Researcher: A histidine sits on a helix of the Desulfurella RNA 2',3'-cyclic phosphodiesterase, beside a hydrophobic patch. That is the site our minibinder faces.

The target sequence is MRVFVAIDLPYNIKNTTRLLIEQLQSKDKSIKFAKIENLHITLKFLGELTNDNIVHIENFLNKIASKNKAFEINLKESGVFKSLKNPRILWIGQNHNADFENITSNIDELFAKEDHICHITLARLKNIPIQKIKELLELTNFFIQNNHLQFRVEEFFLYESILKSSAPIYKQIKKFKLQI

The starting binder is SLTRAGLSEETYRRAVATMKREGGAEGERSVFLLVLSWAADQDIPPAEARRRTRRFLAEYYRRYGRQ

Modeller: All structures and outcomes here are computed predictions, with no binding measurements behind them.

Researcher: Binder F32, on helix 2, rests against target L110. What does F32W do?

Modeller: It underperforms badly in silico, and the binder cannot be placed reliably. The larger ring may be awkward here, though that is only a guess.

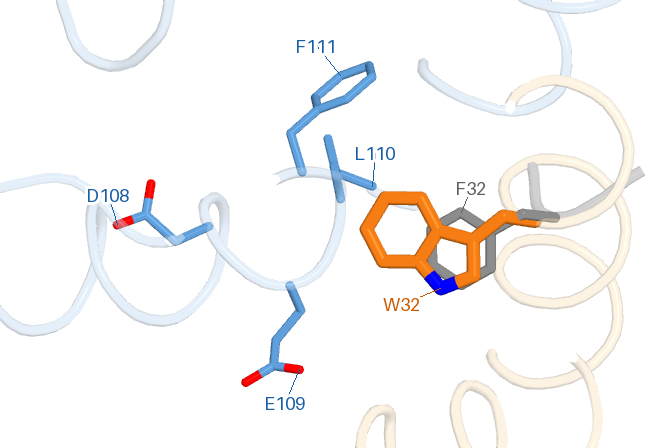
F32W near target D108, E109, L110 and F111, with the old side chain gray, the new one orange and target residues blue. Throughout, dashed lines are the polar contacts of just the one model drawn; the text counts only contacts that most of the models share.

Researcher: Suppose F32W comes with G65R, at a binder loop position with no stable target contact?

Modeller: That variant is about level with the starting binder, which remains the parent sequence. W32 hydrogen-bonds to the backbone of target E109 and L110, so tryptophan can fit. R65 makes no lasting contact, leaving the difference from F32W alone unexplained.

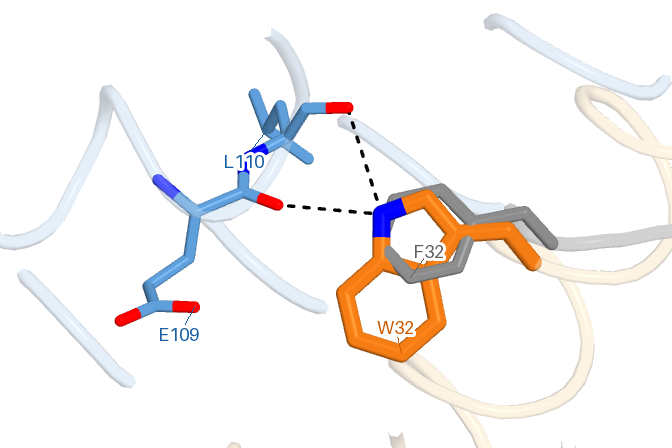
F32W beside target E109 and L110.

Researcher: On helix 2, L33 nestles against target N53, I57 and F111. How about L33H?

Modeller: It is expected to reduce affinity sharply. No dependable binding mode emerges, probably because a polar imidazole suits this largely greasy pocket poorly.

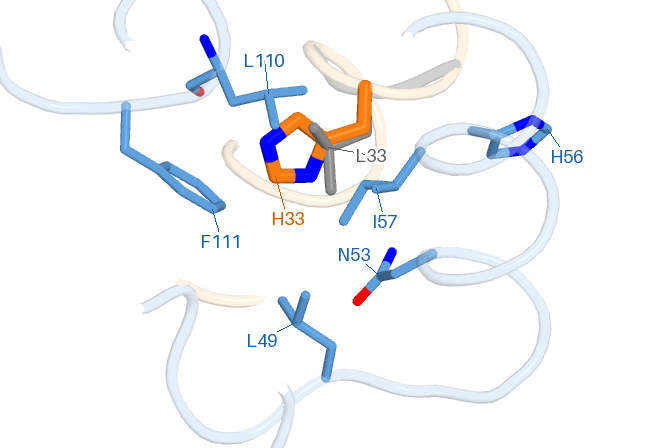
L33H overlaid on the parent pose, near target N53, I57 and F111.

Researcher: Binder R50, on helix 3, forms a salt bridge with target E109. What happens with R50G?

Modeller: The variant underperforms by a wide margin in silico, and its placement is uncertain. Glycine removes the charge pair and may also loosen the helix.

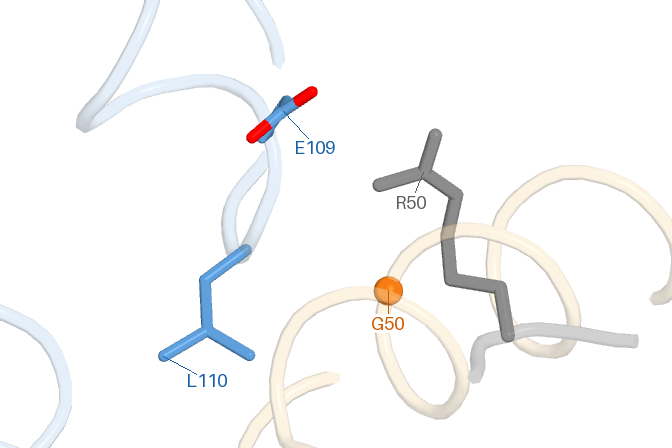
R50G near target E109 and L110.

Researcher: S37, on helix 2, touches target H56 and hydrogen-bonds to target N59. And S37T?

Modeller: A large loss of affinity is predicted, with no convincing complex. Threonine keeps the hydroxyl, but its extra methyl may crowd a close approach between the helices.

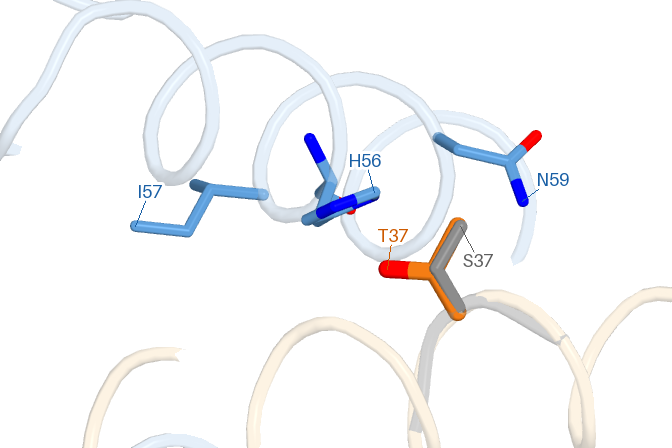
S37T overlaid on the parent pose, near target H56, I57 and N59.

Researcher: What about F32V with L33F, changing the contact with target L110 and the one with N53, I57 and F111?

Modeller: Together they are expected to reduce affinity greatly. The binder finds no clear position. Valine may reach too little and phenylalanine too far, but their effects cannot be separated.

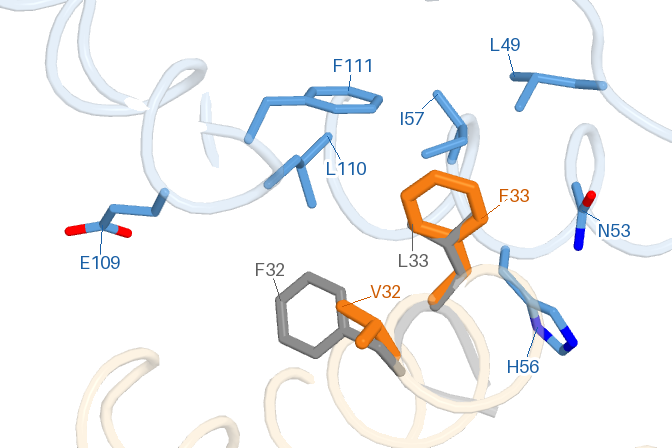
F32V and L33F near target N53, I57, L110 and F111.

Researcher: On helix 2, L34 leans on target H56, while D41 hydrogen-bonds to target N59 and pairs with K63. How do L34K and D41E fare?

Modeller: They underperform in silico. K34 keeps H56 and gains a salt bridge to target D52, but E41 only grazes N59. Binder D43 takes over K63, and S37 gains a hydrogen bond to H56 while losing its backbone bond to N59. The weakened hold on N59 may outweigh the gains.

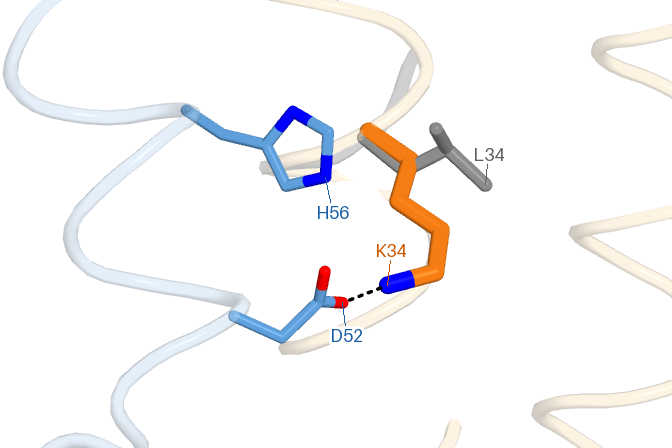
L34K beside target D52 and H56.

Researcher: And L34G alone, removing the side chain that lies against target H56?

Modeller: It outperforms in silico and becomes the parent sequence. G34 hardly meets H56, but binder L33 now contacts it. Perhaps the extra room lets the helix settle differently.

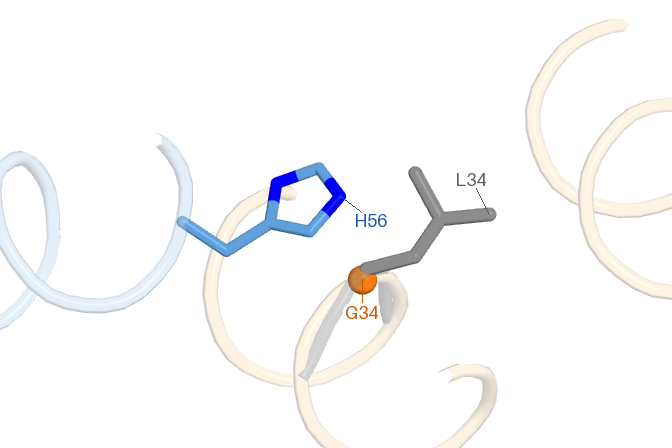
L34G beside target H56.

Researcher: Binder Y60, on helix 3, has no persistent contact with the target. What does Y60F do?

Modeller: Predicted affinity falls steeply. The new phenylalanine has no persistent contact either, so the interface offers no explanation.

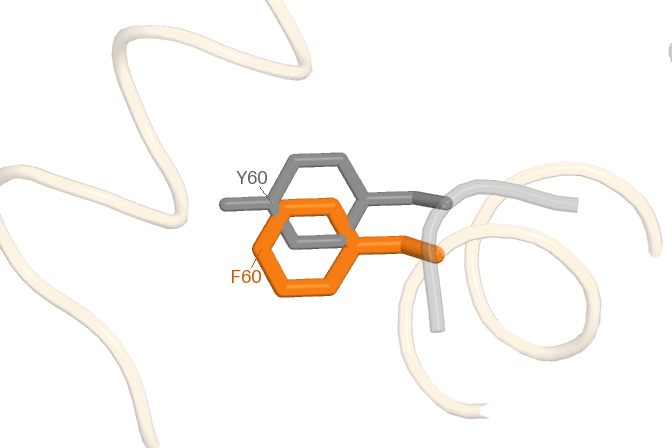
Y60F on the binder, with no target residue close enough to draw.

Researcher: Binder P46 and R50, both on helix 3, meet target E109 through packing and a salt bridge. What of P46E with R50N?

Modeller: This pair underperforms heavily in silico and yields no trustworthy complex. Adding an acid while removing a positive charge plausibly repels E109.

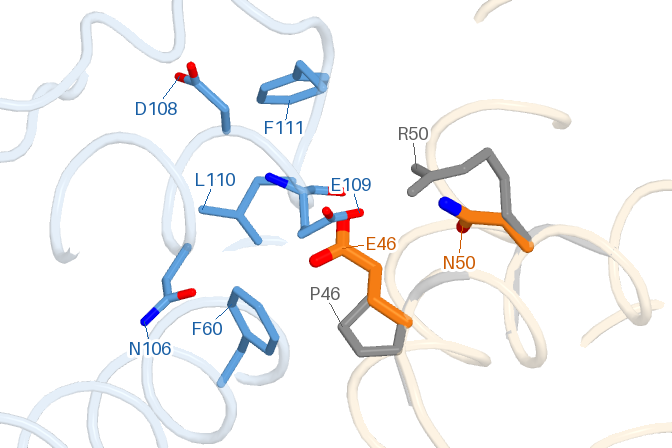
P46E and R50N overlaid on the parent pose, near target F60, D108 and E109.

Researcher: L33 now touches target N53, H56 and I57, and A40, further along helix 2, touches target K63. How does L33F with A40D do?

Modeller: It is expected to reduce affinity severely, and the docking is unresolved. Aspartate could in principle pair with K63, but either replacement may be too large. Neither is tested alone.

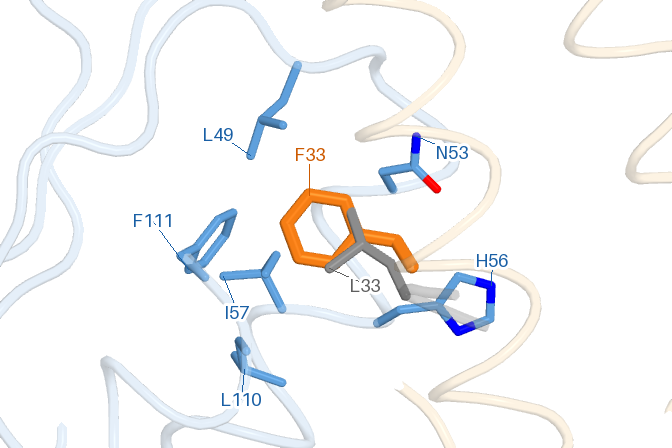
L33F among target N53, H56, I57 and F111.

Researcher: On helix 2, R29 hydrogen-bonds to the backbone of target E48 and lies against F111, while G34 just brushes target H56. What about R29K with G34M?

Modeller: These mutations are expected to enhance affinity, and both enter the parent sequence. K29 gives up the hydrogen bond and lies against target L49 and F111, M34 covers H56, and binder L33 regains F111. Better nonpolar packing is a plausible cause, though neither mutation can be credited alone.

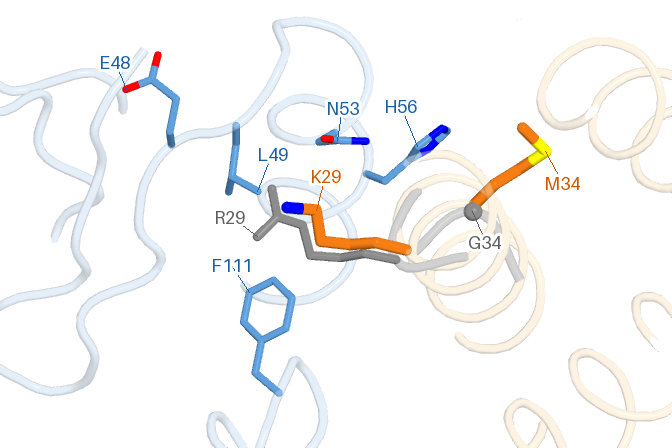
R29K and G34M near target E48, L49, H56 and F111.

Researcher: L36, on helix 2, sits against target F60 and L110. What follows from L36M?

Modeller: In silico it underperforms the parent sequence. M36 keeps both partners and adds target E109, but binder K29 and L33 lose target F111. The longer side chain may shift the helix away from that ring.

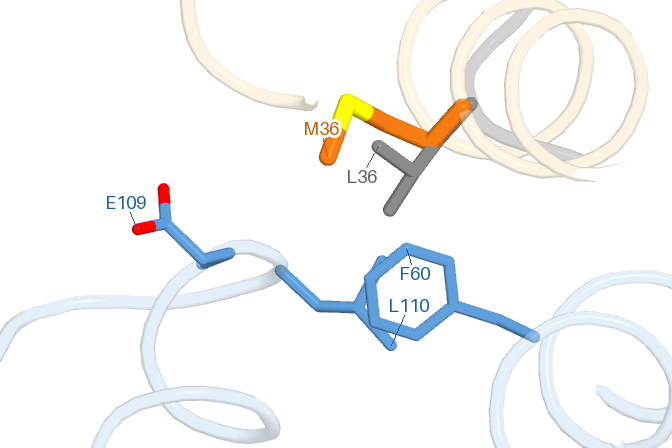
L36M beside target F60, E109 and L110.

Researcher: And L33I, in the pocket of target N53, I57 and F111?

Modeller: Predicted affinity is essentially unchanged, so leucine stays. I33 keeps those partners and adds target H56, while binder S37 bonds to the H56 backbone and D41 pairs with target K63. An aliphatic side chain of the same size seems to serve equally well.

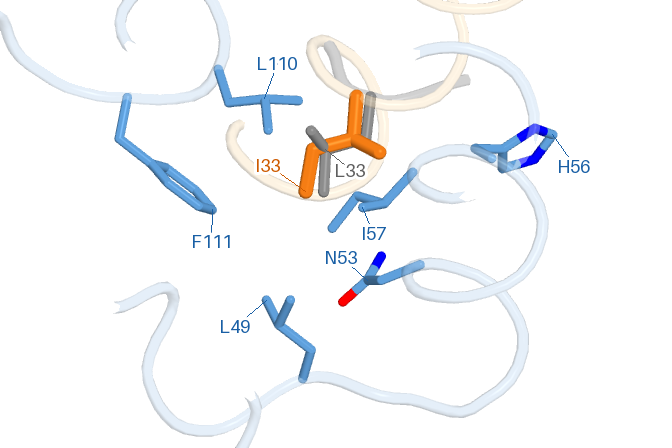
L33I among target N53, H56, I57 and F111.

Researcher: S30, on helix 2, hydrogen-bonds to target N53, and binder P46 rests on target E109. How do S30N and P46H fare together?

Modeller: They underperform drastically in silico, leaving no credible binding position. Both enlarge a compact residue, so crowding at either site is possible.

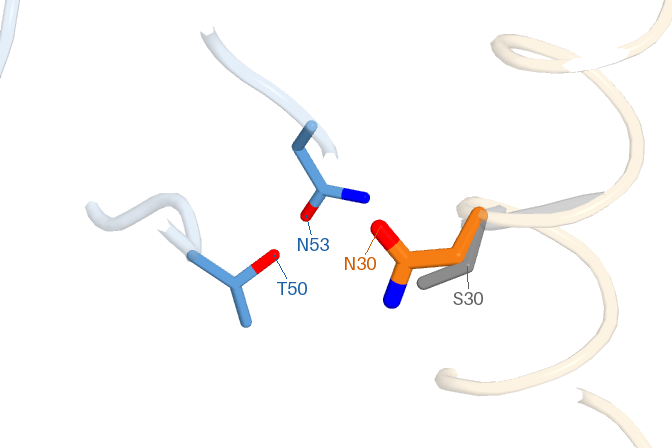
S30N overlaid on the parent pose, near target T50 and N53.

Researcher: What if F32W is combined with M34L, at the contacts with target L110 and H56?

Modeller: The computed result is roughly a tie, and the parent sequence is kept. W32 hydrogen-bonds to the L110 backbone, and L34 lies against H56. Each position keeps its partner, which may be why little changes.

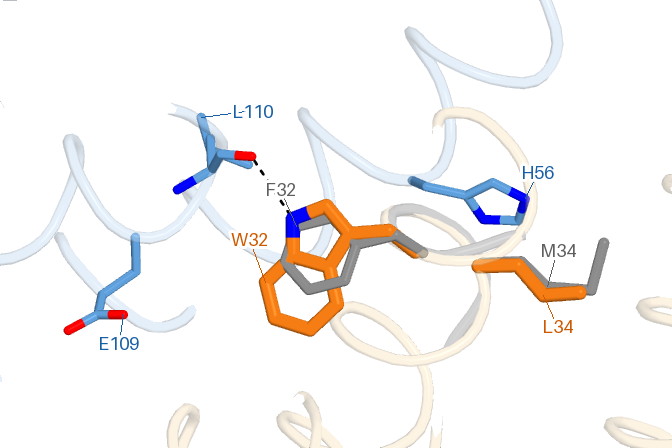
F32W and M34L near target H56, E109 and L110.

Researcher: Consider L33I with R50Q. The leucine contacts target N53, I57 and F111, and the arginine holds target E109 by a salt bridge and a hydrogen bond to its backbone.

Modeller: That combination is expected to reduce affinity markedly. I33 touches target N53, H56 and I57 but not F111, and Q50 has no lasting partner. New links from binder K29 to the target's E48 backbone and from D41 to target K63 do not compensate. Since L33I alone is neutral, losing the arginine is the likely cause.

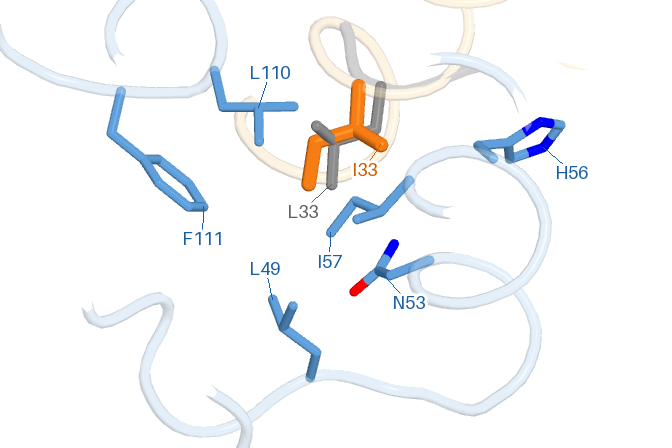
L33I near target N53, H56, I57 and F111.

Researcher: Binder A5 lies in a loop without a regular target contact. What does A5V do?

Modeller: It makes no appreciable difference in silico and is not kept. Valine also stays out of the interface, which probably explains that.

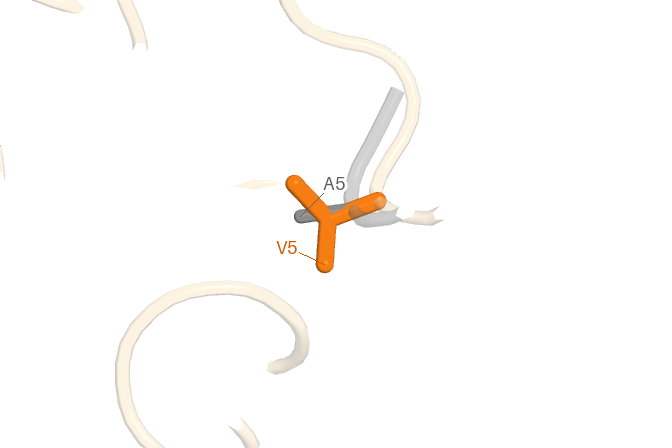
A5V on the binder, with no target residue close enough to draw.

Researcher: Which design comes out best overall?

Modeller: The one carrying R29K and L34M, the latter reached by way of glycine. It far outperforms the starting binder in silico, and its interface is predicted with confidence.

Its sequence is SLTRAGLSEETYRRAVATMKREGGAEGEKSVFLMVLSWAADQDIPPAEARRRTRRFLAEYYRRYGRQ

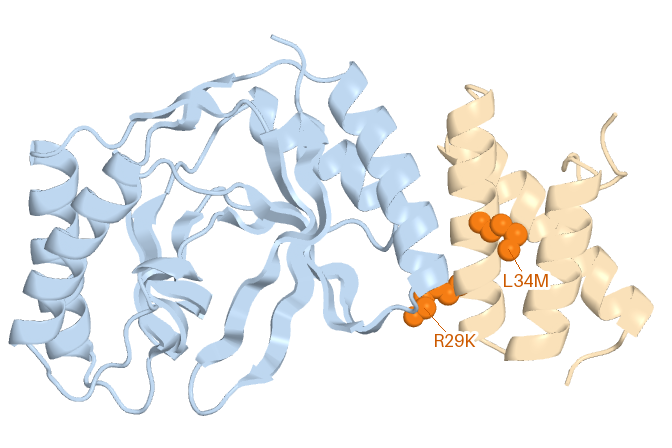
The final complex, with the target pale blue, the binder pale orange and the R29K and L34M side chains as orange spheres.

Researcher: So what does this target want from a binder?

Modeller: The predictions favor a helix that lays aliphatic side chains on target I57, F60, L110 and F111: leucine or isoleucine at binder position 33, and leucine over methionine at 36. Beside them, position 32 suits phenylalanine, while tryptophan gives mixed results. Lysine at 29 with methionine at 34 is the preferred pairing against target L49, F111 and H56, although 34 also accepts glycine.

Around that core, they favor small polar residues, with binder S30 bonding to target N53 and binder S37 and D41 to target N59, plus arginine at binder position 50 for target E109. They argue against removing that arginine, putting histidine at 33 or threonine at 37, and swapping binder Y60 for phenylalanine. Phenylalanine at 33 and larger residues at 30, 40, 41 and 46 also look unfavorable, though that evidence comes only from paired mutations.